The target is a Ner winged helix-turn-helix DNA-binding domain-containing protein from Gammaproteobacteria.

Target sequence: MNHDQIKKALHDKGLTFTALAKASGKKYQTLTACSMRKVTSKPCALIIAAGLGMDVNEVFPDVEQYKSKSRKELTTGSLDKAKAALKKANLEVAVA

Starting nanobody, numbered sequentially along the chain: EVQLVESGGGLVQAGGSLRLSCVASGITIKNRILAWYRQPPGNERDWVATIMNGLLLYADSVKGRFTVSRDNAKNTLYLQMNSLEPEDTATYYCWDAQRDIWGQGTLVTVSS

Modelled complex:
Amino acid sequence: MNHDQIKKALHDKGLTFTALAKASGKKYQTLTACSMRKVTSKPCALIIAAGLGMDVNEVFPDVEQYKSKSRKELTTGSLDKAKAALKKANLEVAVA
Amino acid sequence: EVQLVESGGGLVQAGGSLRLSCVASGITIKNRILAWYRQPPGNERDWVATIMNGLLLYADSVKGRFTVSRDNAKNTLYLQMNSLEPEDTATYYCWDAQRDIWGQGTLVTVSS
Repeated sequence: MNHDQIKKALHDKGLTFTALAKASGKKYQTLTACSMRKVTSKPCALIIAAGLGMDVNEVFPDVEQYKSKSRKELTTGSLDKAKAALKKANLEVAVA
Repeated sequence: EVQLVESGGGLVQAGGSLRLSCVASGITIKNRILAWYRQPPGNERDWVATIMNGLLLYADSVKGRFTVSRDNAKNTLYLQMNSLEPEDTATYYCWDAQRDIWGQGTLVTVSS
């Protein structure tokens, strides 16, 4: 999705980038820069995707850094690093 | 009409625990963005925690001590507060990000 599509989809859910900033402790400018692809930030991309109720790879299919590795590329160390990075950004994935 | 009503506040000693509740009416809390804020005496409201679909988010000051959760059947948001400190003394508010609606707040006092 491009920035204009993301903004419209948020508004269709009664949300804005301002509301996401308030709900996440992130700066408005950081969230909009992530949406515009001016910066790469997995925590911000996850927040935007969560606001849309979508998977991050559906919203940002063009950003390789957000993609999960295949099963044969995953190692215990890679998974532990990914979990540590999310925890360091004060993010937790809710268990469905 | 959307309403949020907090409860579960009170006086607790340092190191203690409390669970706050926020009961919603006029909306279904499933798939909504709901947050806890707190306002210490004489200070501005500070963000505490948010539940956002598949994410739980916490302020640095409460991470590892507080847990946000919801019960969709009871239409209720929870804040489990453990290892409470005097600095946690505040009025705690529930907030719906989509309607920009606040509850009336519930007072938590943590004594040393």

All structures and binding effects here are computed, not measured.

Is the L55M/W95A mutant worth ordering over the starting nanobody? The binder's L55, in CDR2, rests against target L46, I47 and A50, while W95, in CDR3, lies on target K22 and A23. No, predicted binding drops. M55 trades I47 for L91, A95 loses touch with the target, and the salt bridge from binder D100 to K22 disappears. Alanine is probably too small to cover the surface that tryptophan did.

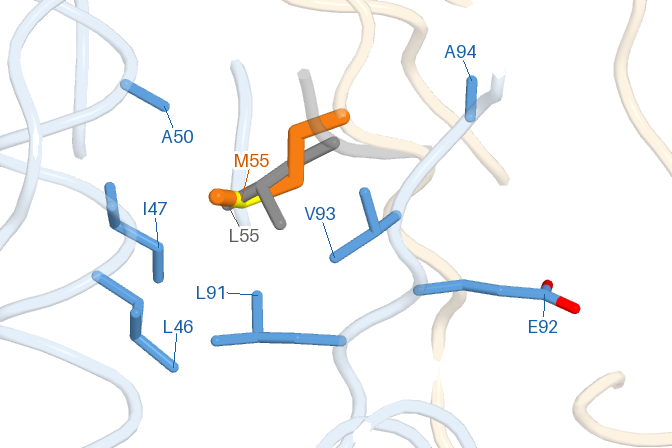
L55M near target L46, I47, A50 and L91, with the old side chain gray, the new one orange and target residues blue. Here and below, any dashes link polar atoms that lie close in one sampled model; the discussion ignores those that don't recur across predictions.

How would you classify M52F/L57M/W95Y: enhancing, reducing or neutral? In the binder's CDR2, M52 nestles among target L20, I47, A50 and G51, and L57 meets I47 and L91; W95 covers K22 and A23. It is predicted to reduce affinity sharply. No reliable bound structure emerges, so contacts cannot tell us which substitution is responsible.

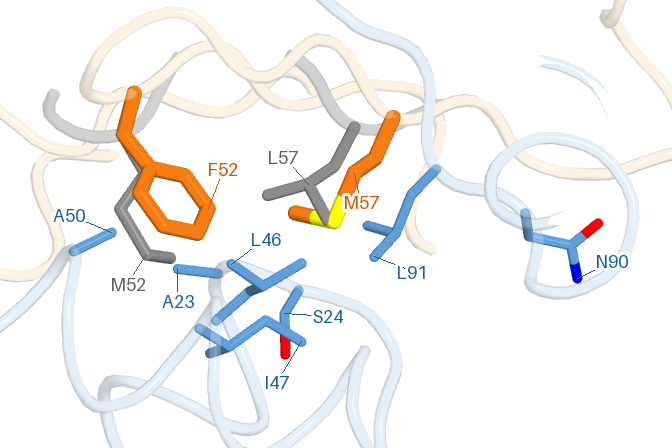
M52F and L57M near target A23, S24, I47 and A50.

Would G54S/L55N/Y58F impair recognition? Along CDR2, binder G54 makes a backbone hydrogen bond with target A94, L55 touches L46, I47 and A50, and Y58 leans on E92. Yes, modelled recognition suffers. The nanobody shifts, S54 and F58 make no lasting contact, and N55 keeps only A50. A polar amide is likely a poor substitute for leucine on this greasy patch.

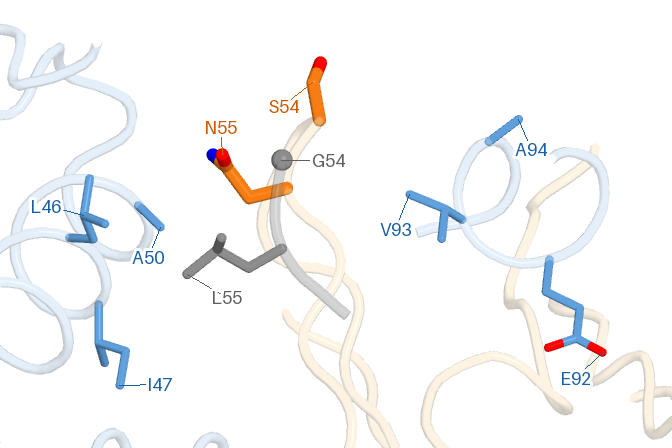
L55N and G54S near target L46, I47, A50 and A94.

Should K30R/R99L count as a gain-of-binding mutant? Neither binder K30, in CDR1, nor R99, in CDR3, consistently touches the target. Yes, it gains predicted binding and becomes the current lead. The new side chains also stay off the target, and CDR2 actually loses its backbone bonds to target E92 and A94. The contacts don't explain the gain.

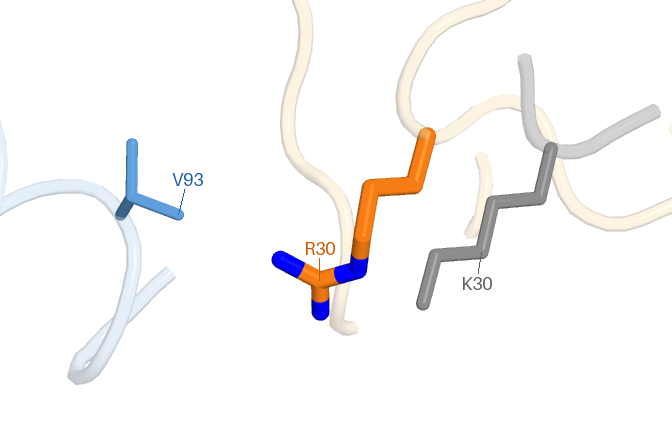
K30R with target V93.

Does M52F/L55I make the current lead less sticky? Binder M52 sits against target L20, I47, A50 and G51, and L55 against I47 and A50. Yes, it is predicted to be far less sticky. F52 exchanges G51 for A23, and I55 lets go of I47. A rigid ring and a side chain branched near the backbone may fit these helices less well than methionine and leucine.

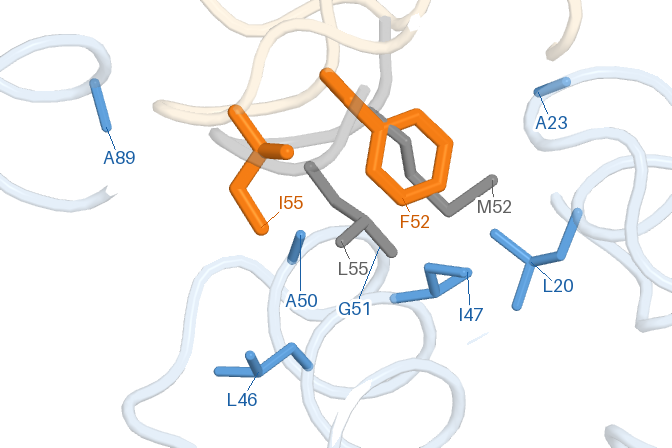
M52F and L55I near target L20, A23, I47 and A50.

Would I33V/G54D/Q98N be a better order than the current lead? Binder I33, in CDR1, touches target L15, and G54 now has no stable partner. Q98, in CDR3, also touches L15 and hydrogen-bonds to the backbone of target K13. Yes, predicted binding improves, and this mutant takes over as the current lead. V33 and N98 preserve those contacts with shorter side chains, and D54 restores the backbone bond to target A94, though binder M52 loses L20 and G51. Any of the substitutions could be responsible.

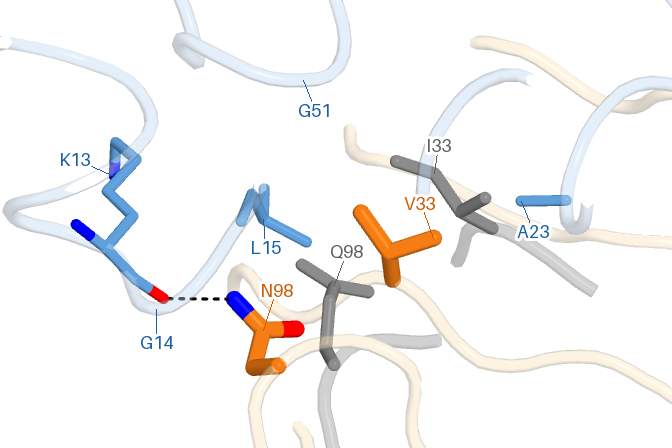
Q98N and I33V near target K13, G14 and L15.

Is N53K/L56I enhancing, reducing or neutral? Binder N53 only grazes target A50, G53, M54 and A94, while L56 bonds backbone to backbone with E92 and rests on E92 and A94. It is strongly affinity-reducing in the prediction. The binder finds no dependable placement. A long, charged lysine might be awkward here, but there are no contacts to check that against.

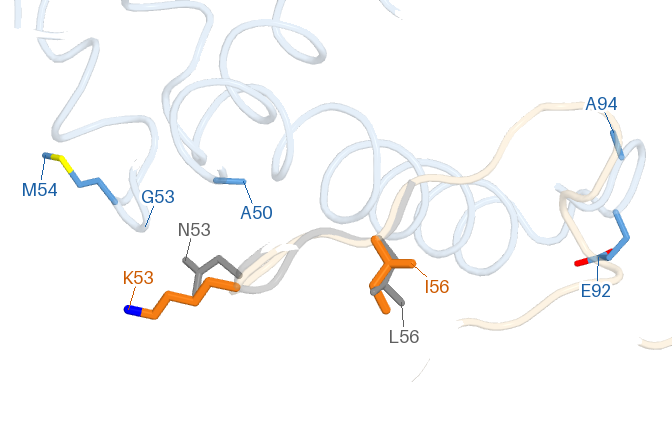
L56I and N53K near target A50, M54, E92 and A94.

Is it true that L55Y/L56F would impair recognition? Binder L55 currently touches target L46, I47, A50 and L91, and L56 lies along E92 and A94. True, computed recognition falls steeply. Y55 retains only A50, F56 loses the backbone bond to E92, and neighboring binder L57 leaves I47. The aromatic pair seems too bulky for CDR2 to settle closely.

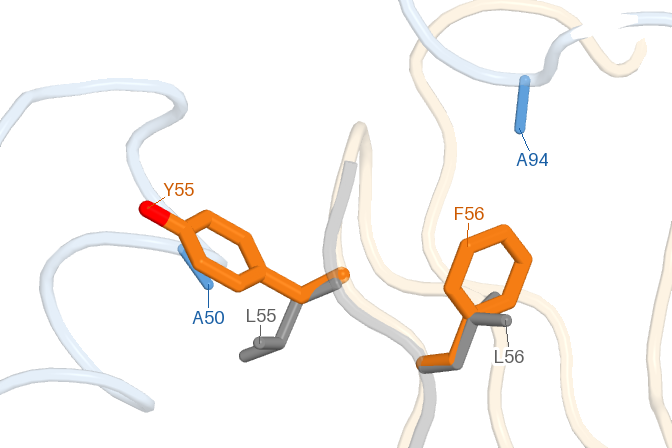
L55Y and L56F near target A50 and A94, with the old binder laid onto the new pose.

Does the double reversion D54G/N98Q gain binding? Binder D54 has its backbone bond to target A94, and N98 engages K13 and L15. No, predicted binding is about the same, and the current lead stays. G54 loses the A94 bond, while Q98 keeps both partners and adds target G14. Since V33 remains, this points to I33V as the likeliest source of the earlier gain.

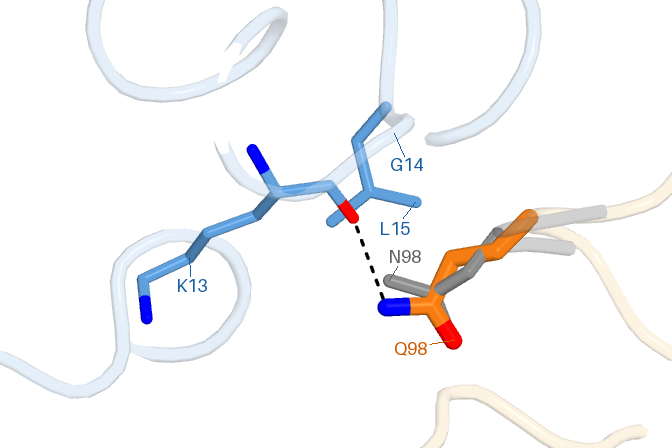
N98Q near target K13, G14 and L15.

With N53G/L56I, does the binder become less sticky? Its N53 brushes target A50, G53, M54 and A94, and its L56 holds E92 and A94. Yes, it is modelled as less sticky. The new glycine just skims A94, and I56 keeps the backbone bond to E92 but no longer rests against it. Isoleucine's shape may be the problem. It does permit a bound structure here, which casts suspicion on lysine in N53K/L56I.

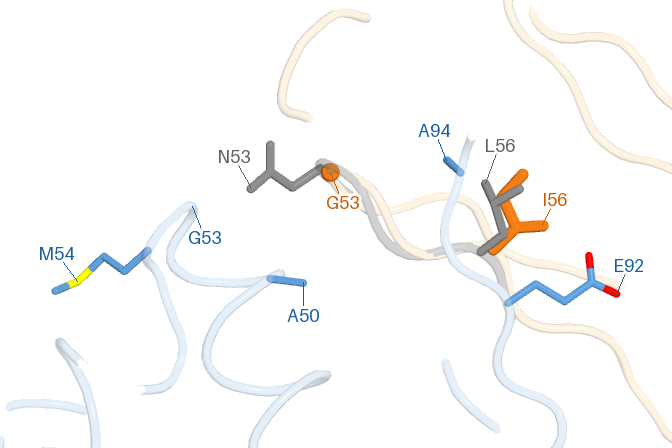
L56I and N53G near target A50, M54, E92 and A94.

Should we order D54M/L56Y/N98F? All three binder residues hydrogen-bond to the target's backbone: D54 at A94, L56 at E92 and N98 at K13. No, predicted binding drops a long way. Those bonds all vanish, leaving Y56 against E92, F98 against L15 and the new methionine scarcely in contact. Phenylalanine cannot replace the amide's bond, and the extra bulk may displace CDR2.

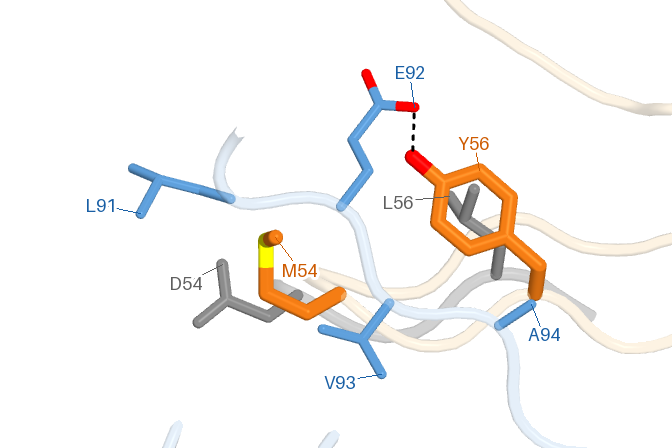
L56Y and D54M near target E92, V93 and A94.

Which class does R32Q/N53G fall into? Binder R32, in CDR1, has no persistent target contact, and N53 makes only glancing ones around target A50. It is predicted to enhance affinity, and it becomes the current lead. Neither new residue holds the target, so contacts offer no explanation. Glycine might ease the CDR2 turn, or shedding a positive charge might suit this lysine-rich target.

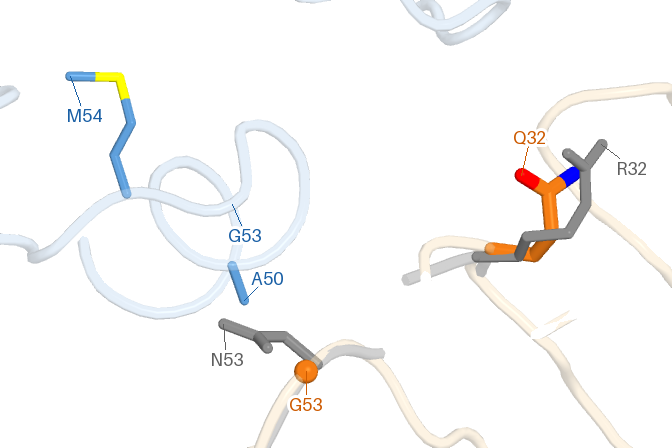
N53G and R32Q with target A50, G53 and M54.

Would M52T/W95L impair recognition? Binder M52 now lies on target I47 and A50, and W95 spans A19, K22 and A23. Yes, predicted recognition is severely impaired. No trustworthy complex forms. Shrinking both side chains plausibly removes too much nonpolar surface from the heart of the interface.

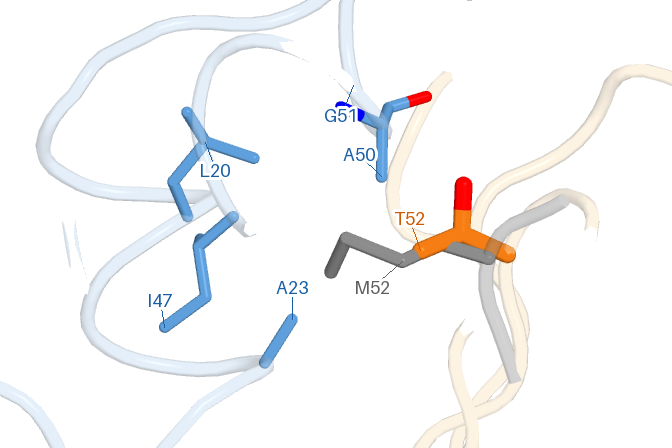
M52T near target L20, A23, I47 and A50, with the mutant laid onto the earlier design's pose.

Is T50L/L55F/A97V a gain-of-binding mutant? Binder T50 touches target A23 and hydrogen-bonds to its backbone, L55 meets I47 and A50, and A97, in CDR3, grazes G14, L15 and A19. No, it loses a great deal of predicted binding. Yet contacts spread: L50 adds S24, F55 adds L46, and V97 settles on L15, A19 and A23. Losing threonine's hydroxyl bond, or crowding the interface, may outweigh those additions.

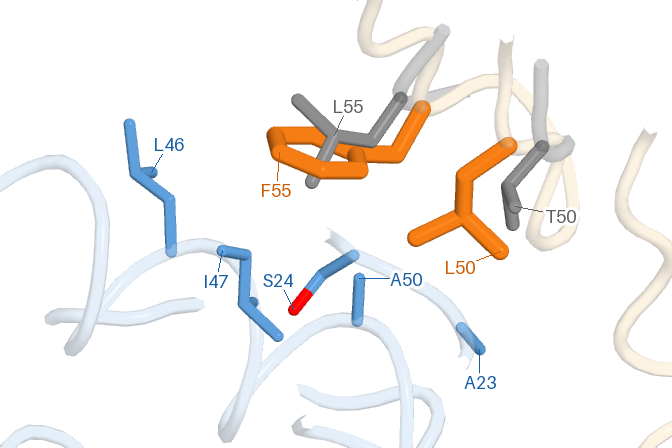
L55F and T50L near target A23, S24, L46, I47 and A50.

Does W95I/A97Y leave the binder less sticky? Its W95 covers target A19, K22 and A23, while nearby A97 hardly reaches the target. Yes, it is expected to be much less sticky. I95 drops out of contact, and Y97 takes over K22 and A23. Apparently a ring supplied from another position cannot stand in for the tryptophan.

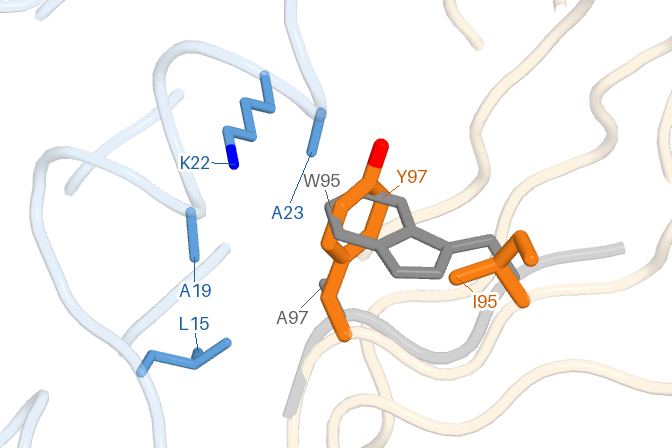
A97Y and W95I near target L15, A19, K22 and A23.

Is L55V/W95Y one to order? Binder L55 touches target I47 and A50, and W95 lies across A19, K22 and A23. No, computed binding is far worse. V55 reaches only A50, Y95 makes no lasting contact, and the binder's framework residue W47 loses its hydrogen bond to A23. Both replacements are smaller and probably lack the necessary reach.

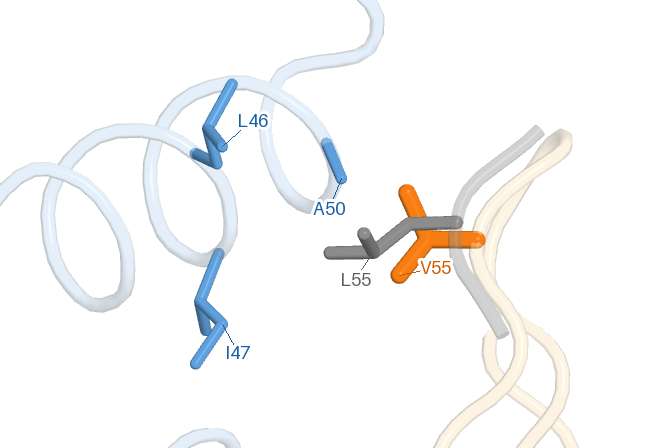
L55V near target L46, I47 and A50.

Does N31S/Q32R enhance affinity, reduce it or leave it alone? Binder N31 and Q32 both sit in CDR1 without steady target contact. It reduces predicted affinity. S31 and R32 stay clear of the target too, although binder W95 loses A19 and L56 gains A94. The result fits a preference for glutamine over arginine at 32, but N31S could also be to blame.

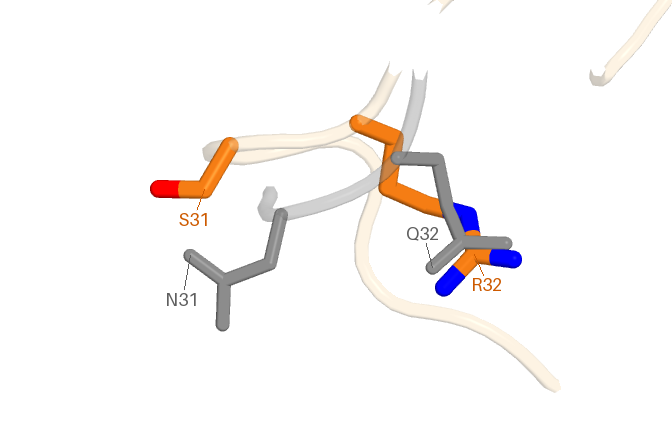
N31S and Q32R, with no target residue close enough to be drawn.

The best design overall carries K30R, R32Q, I33V, N53G, G54D, Q98N and R99L. It is predicted to bind far better than the starting nanobody, with a confidently modelled interface.

Final sequence: EVQLVESGGGLVQAGGSLRLSCVASGITIRNQVLAWYRQPPGNERDWVATIMGDLLLYADSVKGRFTVSRDNAKNTLYLQMNSLEPEDTATYYCWDANLDIWGQGTLVTVSS

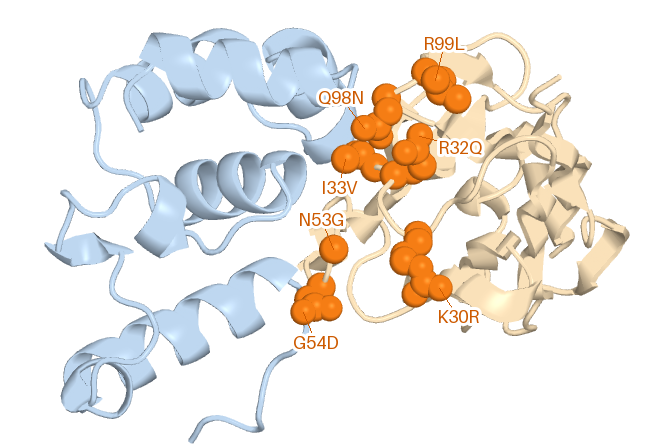
The final complex, with the target pale blue, the binder pale orange and side chains that differ from the start as orange spheres.

For this target, the predictions favor a close nonpolar fit against its helices. Binder M52, L55 and L57 gather around target I47 and A50, where flexible methionine and leucine seem to suit the surface. W95 provides a broad ring over target A19, K22 and A23, and framework W47 covers A23 through G25. Around them, the favored hydrogen bonds go to the target's backbone: binder Y37 to K22, W47 and T50 to A23, and an amide at 98, asparagine or glutamine, to K13. A compact valine at 33 appears to suit target L15.

The predictions argue against smaller residues at binder position 95, aromatic, polar or beta-branched ones at 55, and replacing M52 or L56. Every mutant altering one of those positions fares worse, although each carries several substitutions, so individual blame is uncertain. The predicted gains all leave that core intact and come from changes at its edges or outside the contact surface.